The target is Protein C10 from Xenopus tropicalis: MSSLQRSAPASQNVSLPLEQVKEALGEVLNALQSPTGSARLEEARENSGNDLGKVLQLLLPAAVQIQQEVLQNYGFSPDGEGVLRFARLVKSYESQDPEIAAMSSKLKSFFLPPLPLPPHAGLSAPSS

The starting antibody Fv has a heavy chain (HC) and a light chain (LC), each numbered sequentially: VH: QVQLVQSGAEVKKPGASVKVSCKASGYSFIFYPINWMRQAPGQGLEWMGWIYPLILDTKYADKFQGRVTFTLDTSISTAYMELSRLRSDDTAVYYCARHYYSGGIYLLYWGQGTLVTVSS VL: DVVMTQSPLSLPVTLGQPASISCRSSQSFVDLGGYAILHWYLQKPGQSPQLLIYKISNRFSGVPDRFSGSGSGTDFTLKISRVEAEDVGVYYCMQDNFRTITFGQGTKLEIK

A model of the two together, with the target as the first chain:
């Protein structure tokens, strides 16, 4: 019964103040690192074996879904467009707030493969 | 069935800008970076950088930093590369390409190339 | 900054003879299974580059078995056991760590 009864339509132009963006980032990171979120990501990783490409194929949709589930509480649509709008909003605050920048960098790492190790590093424990 | 279709050839004068499009189809656009390369006549391939829709992040090769901008229109699954302050040595074929994620990570799907000619 | 150095840059070869192309990287990266992320591409005249060999030695689908790749550390080699007319083009080695991509200078193979 608020003047925002169409918050889903208004979510197409979501504009959150800095503190709400920081809160949303924190909740997304907490969800990805939670027991439930970690289990979902670990299942995807186990199904990938040592194939770095397959890790990306399976892990990315799982991580995106976890992010989308949190972002719905902030008015973002539950699709790729909602994820992109959040990314734009975060980027607009990164230069203003070092904590947002750090949290954003940590979030992005869930969507990139790990940096490869030098060959003489003696890789004795393969990931799965 | 993955396809990358680029915009047509362009002729530009020095000092102008060019914007090349790369329309993607056959896959979920946001999950894969679009990489941009170029190749001057008789020269090797140069990587210019990438744009990653999922995290809205860009990486520009040092040589092109400050002159190149990558953008997206996700509603039509299209990436754009804009190169400004063109010089004659920017004459090249420009390519977009996408990674393949099986058995490794490598560029498998390439656009057909866009010839940009810079001449007075 | 990774630098990829190919040798030779020009490779005239008699039909039916072997050919060998060297690629050296200033630094090499490995994937989760410990395999170097080093690929080979062939660009035939007038065409976009096409994948030939991925992860040092794996032939891509449809690539003839006269092509083979080998190497370790920072030194890699592409071999063609018997060169055919259709092998003409420019060969590139490439490293891709999903952050940056570096190509070698290219090796132009011609039939002499």

Every structure and effect on binding described here is computed rather than measured.

The first mutant combines HC Y52M and Y101S. HC Tyr52 lies against target Leu112 and hydrogen-bonds to the Phe111 backbone, while HC Tyr101 covers target Gly53, Leu56 and Gln57. The pair is predicted to weaken binding greatly. No reliable pose emerges, so the cost of losing either ring is unclear.

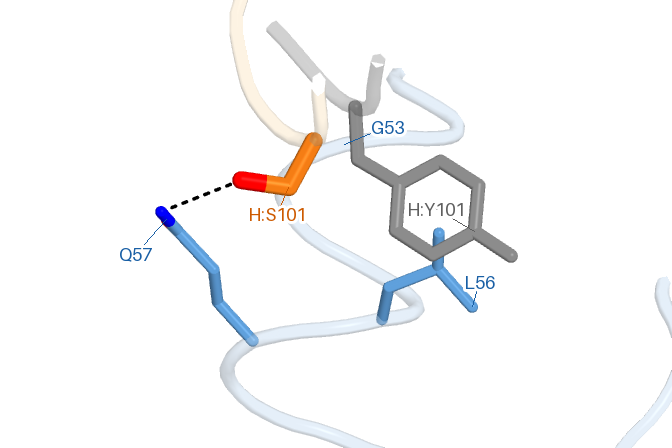
HC Y101S by target Gly53, Leu56 and Gln57, with the old side chain gray, the new orange and the target blue. These views use one predicted model apiece and draw its polar contacts as dashes; the text follows the consensus of the predictions, so the two can differ.

HC Y101Q changes only the ring over target Gly53, Leu56 and Gln57. Predicted binding is essentially unchanged. Glutamine merely grazes Gly53, but the pose shifts and its neighbors may compensate: HC Tyr100 reaches target Leu56 and Leu60, and HC Ser102 hydrogen-bonds to Gln57.

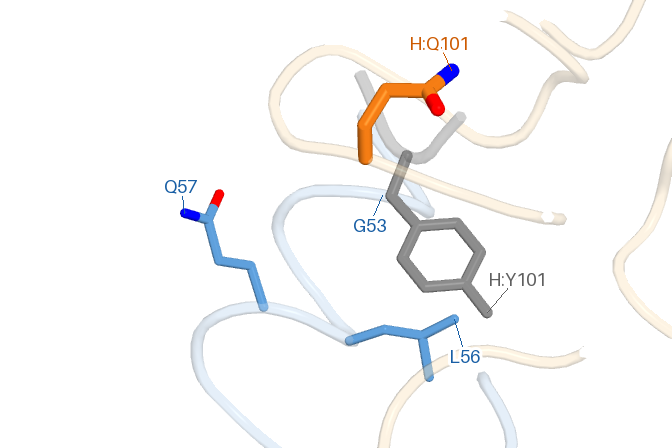
HC Y101Q by target Gly53, Leu56 and Gln57.

HC F31M and G103D replace a phenylalanine resting on target Leu60, Pro61 and Val64 and a glycine whose backbone hydrogen-bonds to target Asp51. The modelled interaction gets stronger, and this mutant becomes the parent sequence. Methionine keeps only Val64, and aspartate sits near the like-charged Asp51. A new backbone hydrogen bond between HC Ser102 and target Lys54 may help, but the contacts explain the gain poorly.

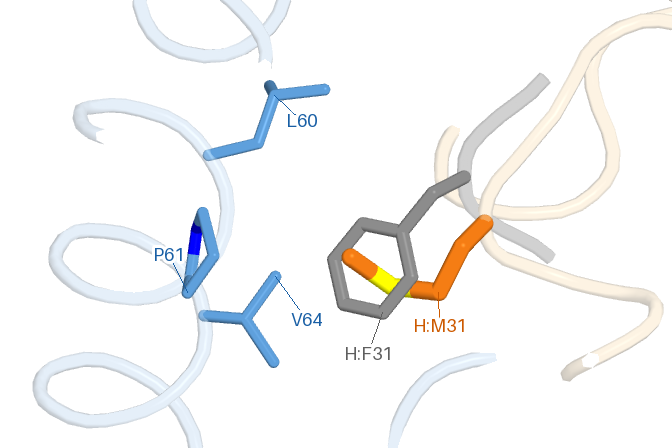
HC F31M by target Leu60, Pro61 and Val64.

HC Y101L, at the ring over target Gly53, Leu56 and Gln57, comes with LC I37W, where isoleucine brushes target Leu52. Predicted binding holds level, and neither is kept. In a shifted pose, leucine retains Leu56 and Gln57 while tryptophan settles against Leu52, suggesting that an aliphatic side chain can do much of the tyrosine's work.

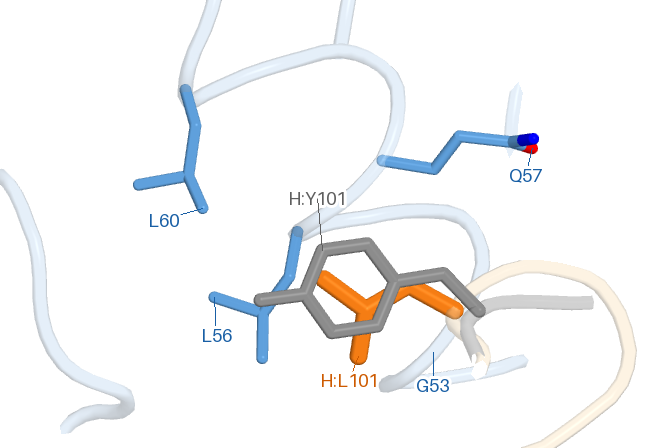
HC Y101L by target Gly53, Leu56, Gln57 and Leu60.

LC D31H and F98V alter an aspartate touching target Leu52 and a phenylalanine spanning target Leu56, Leu112 and Pro113. The modelled interaction is about as strong as before, and the parent sequence stands. Histidine meets target Leu123, and valine keeps only Pro113. New contacts in the shifted pose, including a hydrogen bond from HC Thr74 to target Arg88, may offset the lost packing.

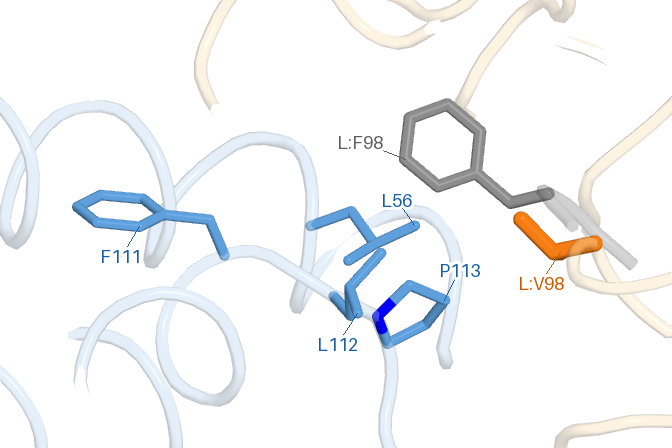
LC F98V by target Leu56, Phe111, Leu112 and Pro113.

LC T100I replaces a threonine with no lasting target contact. The mutant is predicted to bind more tightly and becomes the parent sequence. Isoleucine makes no stable contact either, so the effect may be indirect, perhaps through the shape of its CDR-L3 loop.

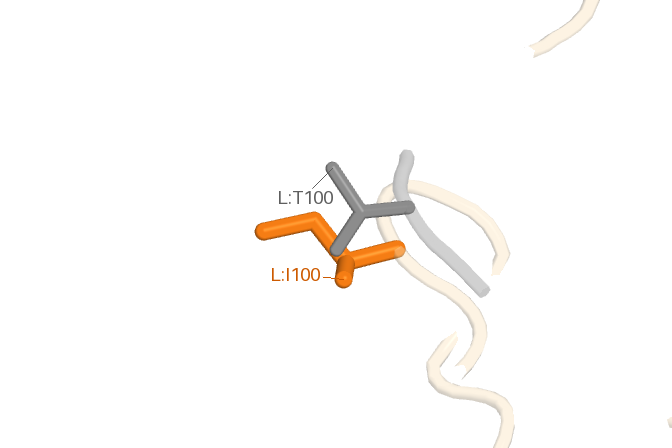
LC T100I, with no target residue near enough to draw.

HC G104H adds a side chain where the backbone hydrogen-bonds to target Asp51. Predicted binding is slightly reduced. Histidine loses that bond and only skims target Gly53, while HC Ile105 leaves Gly53 and Leu56. Glycine probably lets this loop approach more closely.

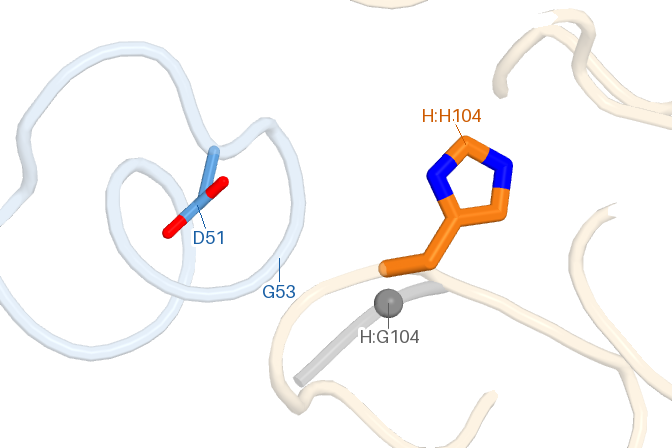
HC G104H by target Asp51 and Gly53.

LC D31I replaces an aspartate now in glancing contact with target Asn50, Leu52 and Pro116. The result is a poorer predicted binder. Isoleucine packs against Leu52 and Pro116, but LC Leu32 loses Leu52 and its backbone hydrogen bond with Asn50. The added packing apparently costs the neighbor more than it returns.

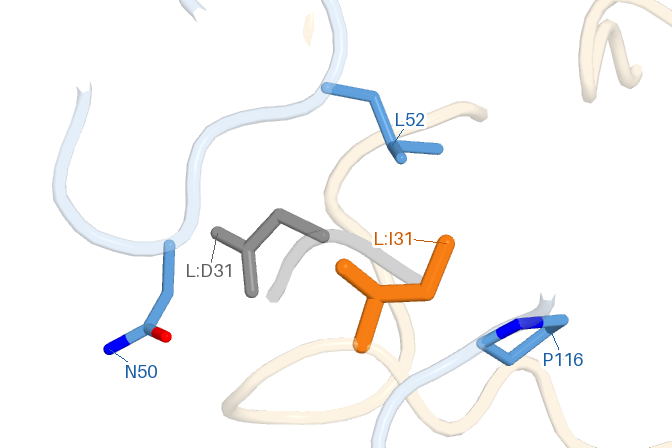
LC D31I by target Asn50, Leu52 and Pro116.

HC S102K and LC L32S change a serine lightly touching target Asp51, Gly53 and Gln57 and a leucine set against target Asn50, Leu52 and Pro114. The modelled interaction gets slightly weaker. The lysine makes only faint contacts, and the new serine moves to target Leu117. Loss of the leucine's packing, or of a salt bridge between LC Lys55 and target Asp51, could be responsible.

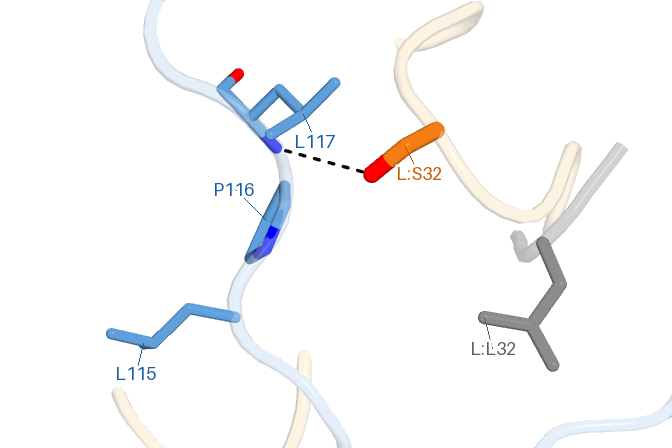
LC L32S by target Leu115, Pro116 and Leu117, with the old binder laid onto the new pose.

HC Y101N again replaces the ring over target Gly53, Leu56 and Gln57. This substitution is predicted to weaken binding sharply. Asparagine hardly reaches Gly53, and the shifted pose loses hydrogen bonds to target Phe111 and Asp51. Since glutamine was tolerated, a short polar side chain may lack the necessary reach, although the parent sequences differ.

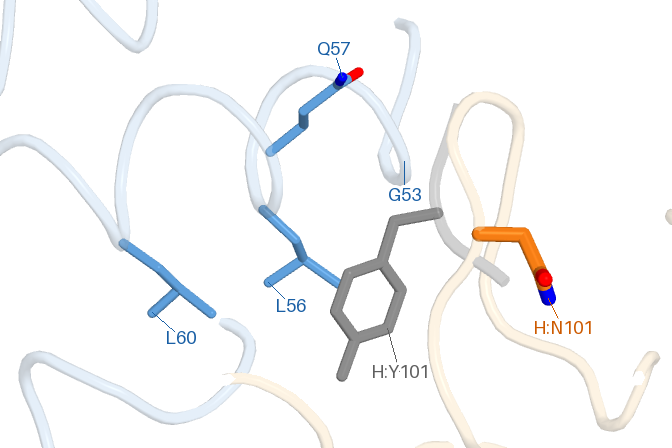
HC Y101N by target Gly53, Leu56, Gln57 and Leu60.

HC Y52F and LC R99Y change two residues that touch target Leu112. The tyrosine also hydrogen-bonds to the target backbone at Phe111, while the arginine does so at Pro113 and contacts Leu115. Predicted binding is slightly improved, and both enter the parent sequence. HC Phe52 gives up the hydrogen bond but gains target Leu60, while LC Tyr99 keeps the arginine's contacts and adds packing against Pro113. Both rings plausibly suit this nonpolar surface, but their contributions cannot be separated.

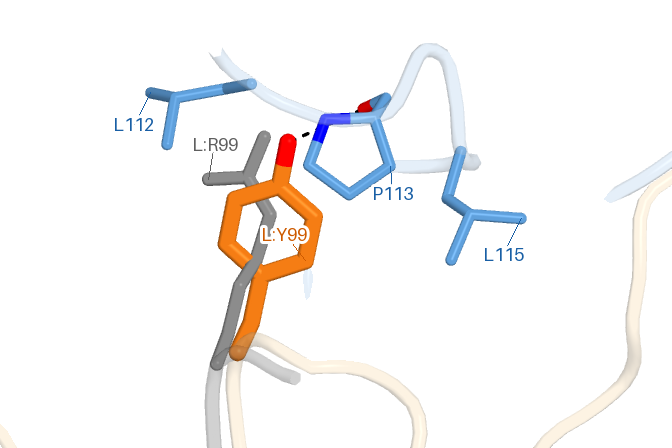
LC R99Y by target Leu112, Pro113 and Leu115.

LC Y99R and I100T revert the tyrosine on target Leu112, Pro113 and Leu115 and the isoleucine that now grazes target Pro118. The mutant is predicted to bind more weakly. Arginine keeps the hydrogen bond to Pro113 without packing against it, and threonine has no stable contact, consistent with a preference for a more hydrophobic loop.

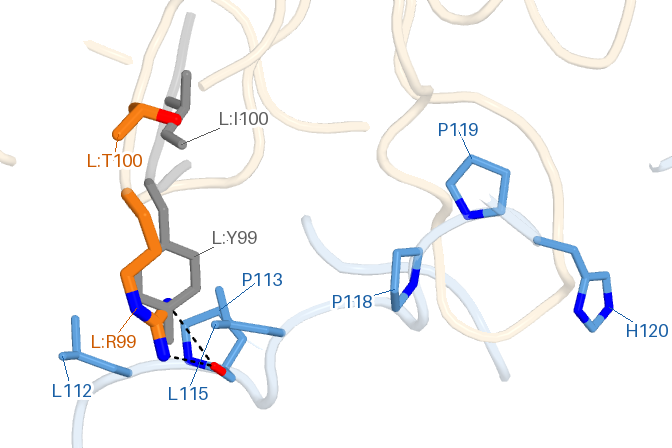
LC Y99R and I100T by target Leu112, Pro113, Leu115 and Pro118.

HC M31E replaces the methionine on target Leu60, Pro61 and Val64, together with LC I100T near target Pro118. Predicted binding is reduced. The pose shifts, and glutamate only brushes Leu60 and Val64. A charge probably suits this hydrophobic patch poorly, though the return to threonine could itself explain the decline.

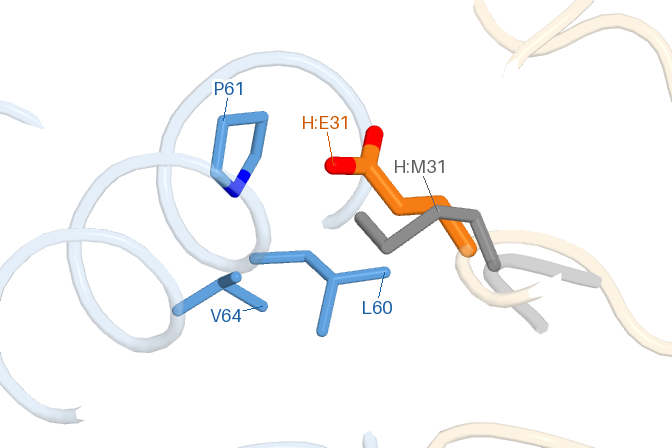
HC M31E by target Leu60, Pro61 and Val64.

HC F52M and LC N97W alter the ring between target Leu60 and Leu112 and an asparagine at the edge of target Leu52 and Leu115. The modelled interaction gets much weaker. Methionine keeps only Leu112, tryptophan finds little to touch, and the shifted pose takes HC Leu54 off target Phe111. Both mutants with HC Met52 fare badly, suggesting that a ring matters here, though neither isolates it.

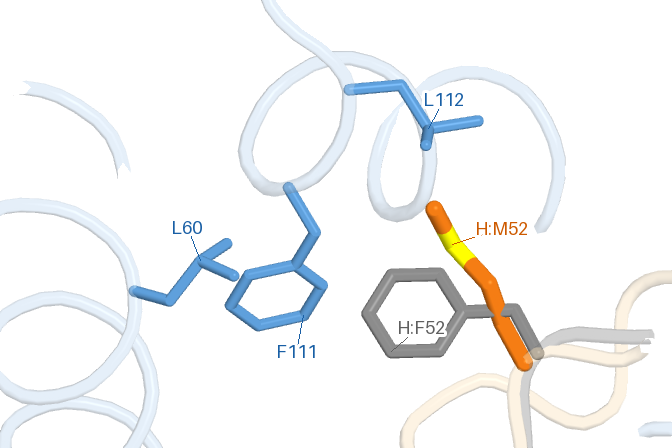
HC F52M by target Leu60, Phe111 and Leu112.

HC I105F and LC D31L replace an isoleucine on target Leu52 and an aspartate now skimming target Asn50 and Leu115. Together they are predicted to weaken binding. Phenylalanine adds target Gly53, Leu56 and Pro113, while leucine only grazes Pro116. The pose shifts, however, and HC Tyr101 loses its backbone hydrogen bond to target Gln57. Either the added bulk or the missing aspartate may be at fault.

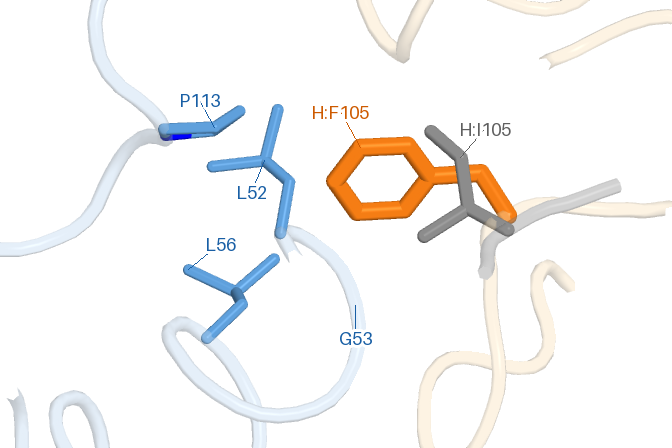
HC I105F by target Leu52, Gly53, Leu56 and Pro113.

HC I105S changes only the isoleucine on target Leu52. This mutant is a poorer predicted binder. Serine still touches Leu52, but HC Met31 slips off target Leu60 and Pro61 and the bond to Gln57 breaks. Isoleucine may help set the whole pose.

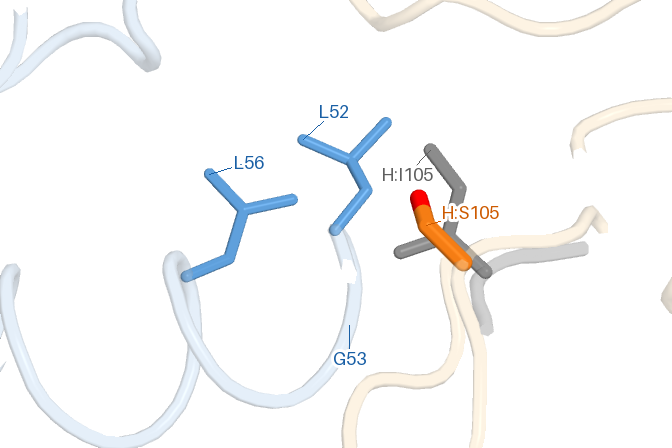
HC I105S by target Leu52, Gly53 and Leu56.

HC I105V trims the same residue on target Leu52, alongside LC F29L at a position now without stable target contact. Predicted binding is reduced. Valine retains Leu52 and the leucine stays clear of the target, yet the pose shifts and HC Tyr101 again loses its bond to Gln57. Isoleucine's exact shape may matter, although the LC substitution could contribute.

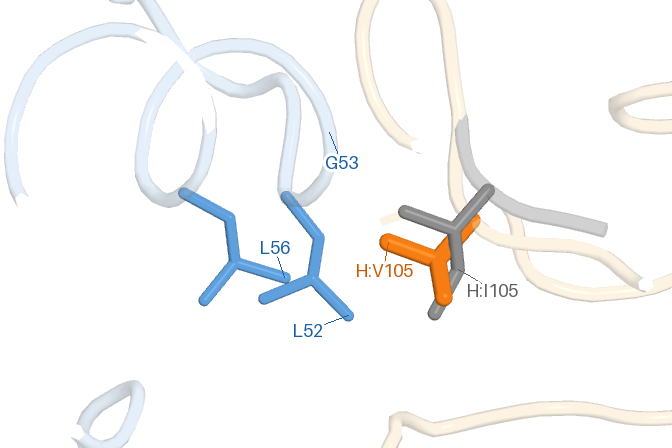
HC I105V by target Leu52, Gly53 and Leu56.

The best design carries HC F31M, Y52F and G103D with LC R99Y and T100I, and is predicted to bind far more tightly than the start: VH: QVQLVQSGAEVKKPGASVKVSCKASGYSFIMYPINWMRQAPGQGLEWMGWIFPLILDTKYADKFQGRVTFTLDTSISTAYMELSRLRSDDTAVYYCARHYYSDGIYLLYWGQGTLVTVSS VL: DVVMTQSPLSLPVTLGQPASISCRSSQSFVDLGGYAILHWYLQKPGQSPQLLIYKISNRFSGVPDRFSGSGSGTDFTLKISRVEAEDVGVYYCMQDNFYIITFGQGTKLEIK

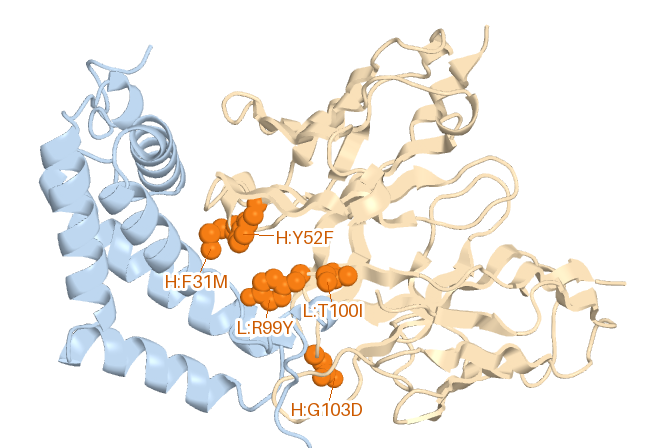
The final complex, with the target pale blue, the binder pale orange and the substituted side chains as orange spheres.

The predictions favor a largely hydrophobic binding surface. HC Met31, Phe52, Leu54 and Ile55 cover the target patch formed by Leu60, Pro61, Val64, Phe111 and Leu112, with an aromatic ring apparently preferred at HC 52. LC Phe98 and Tyr99 extend the packing over target Pro113 and Leu115, and isoleucine is favored at LC 100 despite making little contact. HC Ile30, Leu56 and Thr74 meet the target helix around Leu84, though they are not varied.

Along the target from Asn50 to Gln57, the predictions favor tyrosine or another side chain with sufficient reach at HC 101, glycine at HC 104 and isoleucine at HC 105. LC Leu32 rests on target Asn50, and LC Lys55 pairs with target Asp51. The predictions argue against short polar residues at HC 101 or 105, an aliphatic replacement for LC Asp31 and, less certainly, methionine at HC 52 or a negative charge at HC 31. Extra local contact appears to be worth little when it dislodges the contacts around it.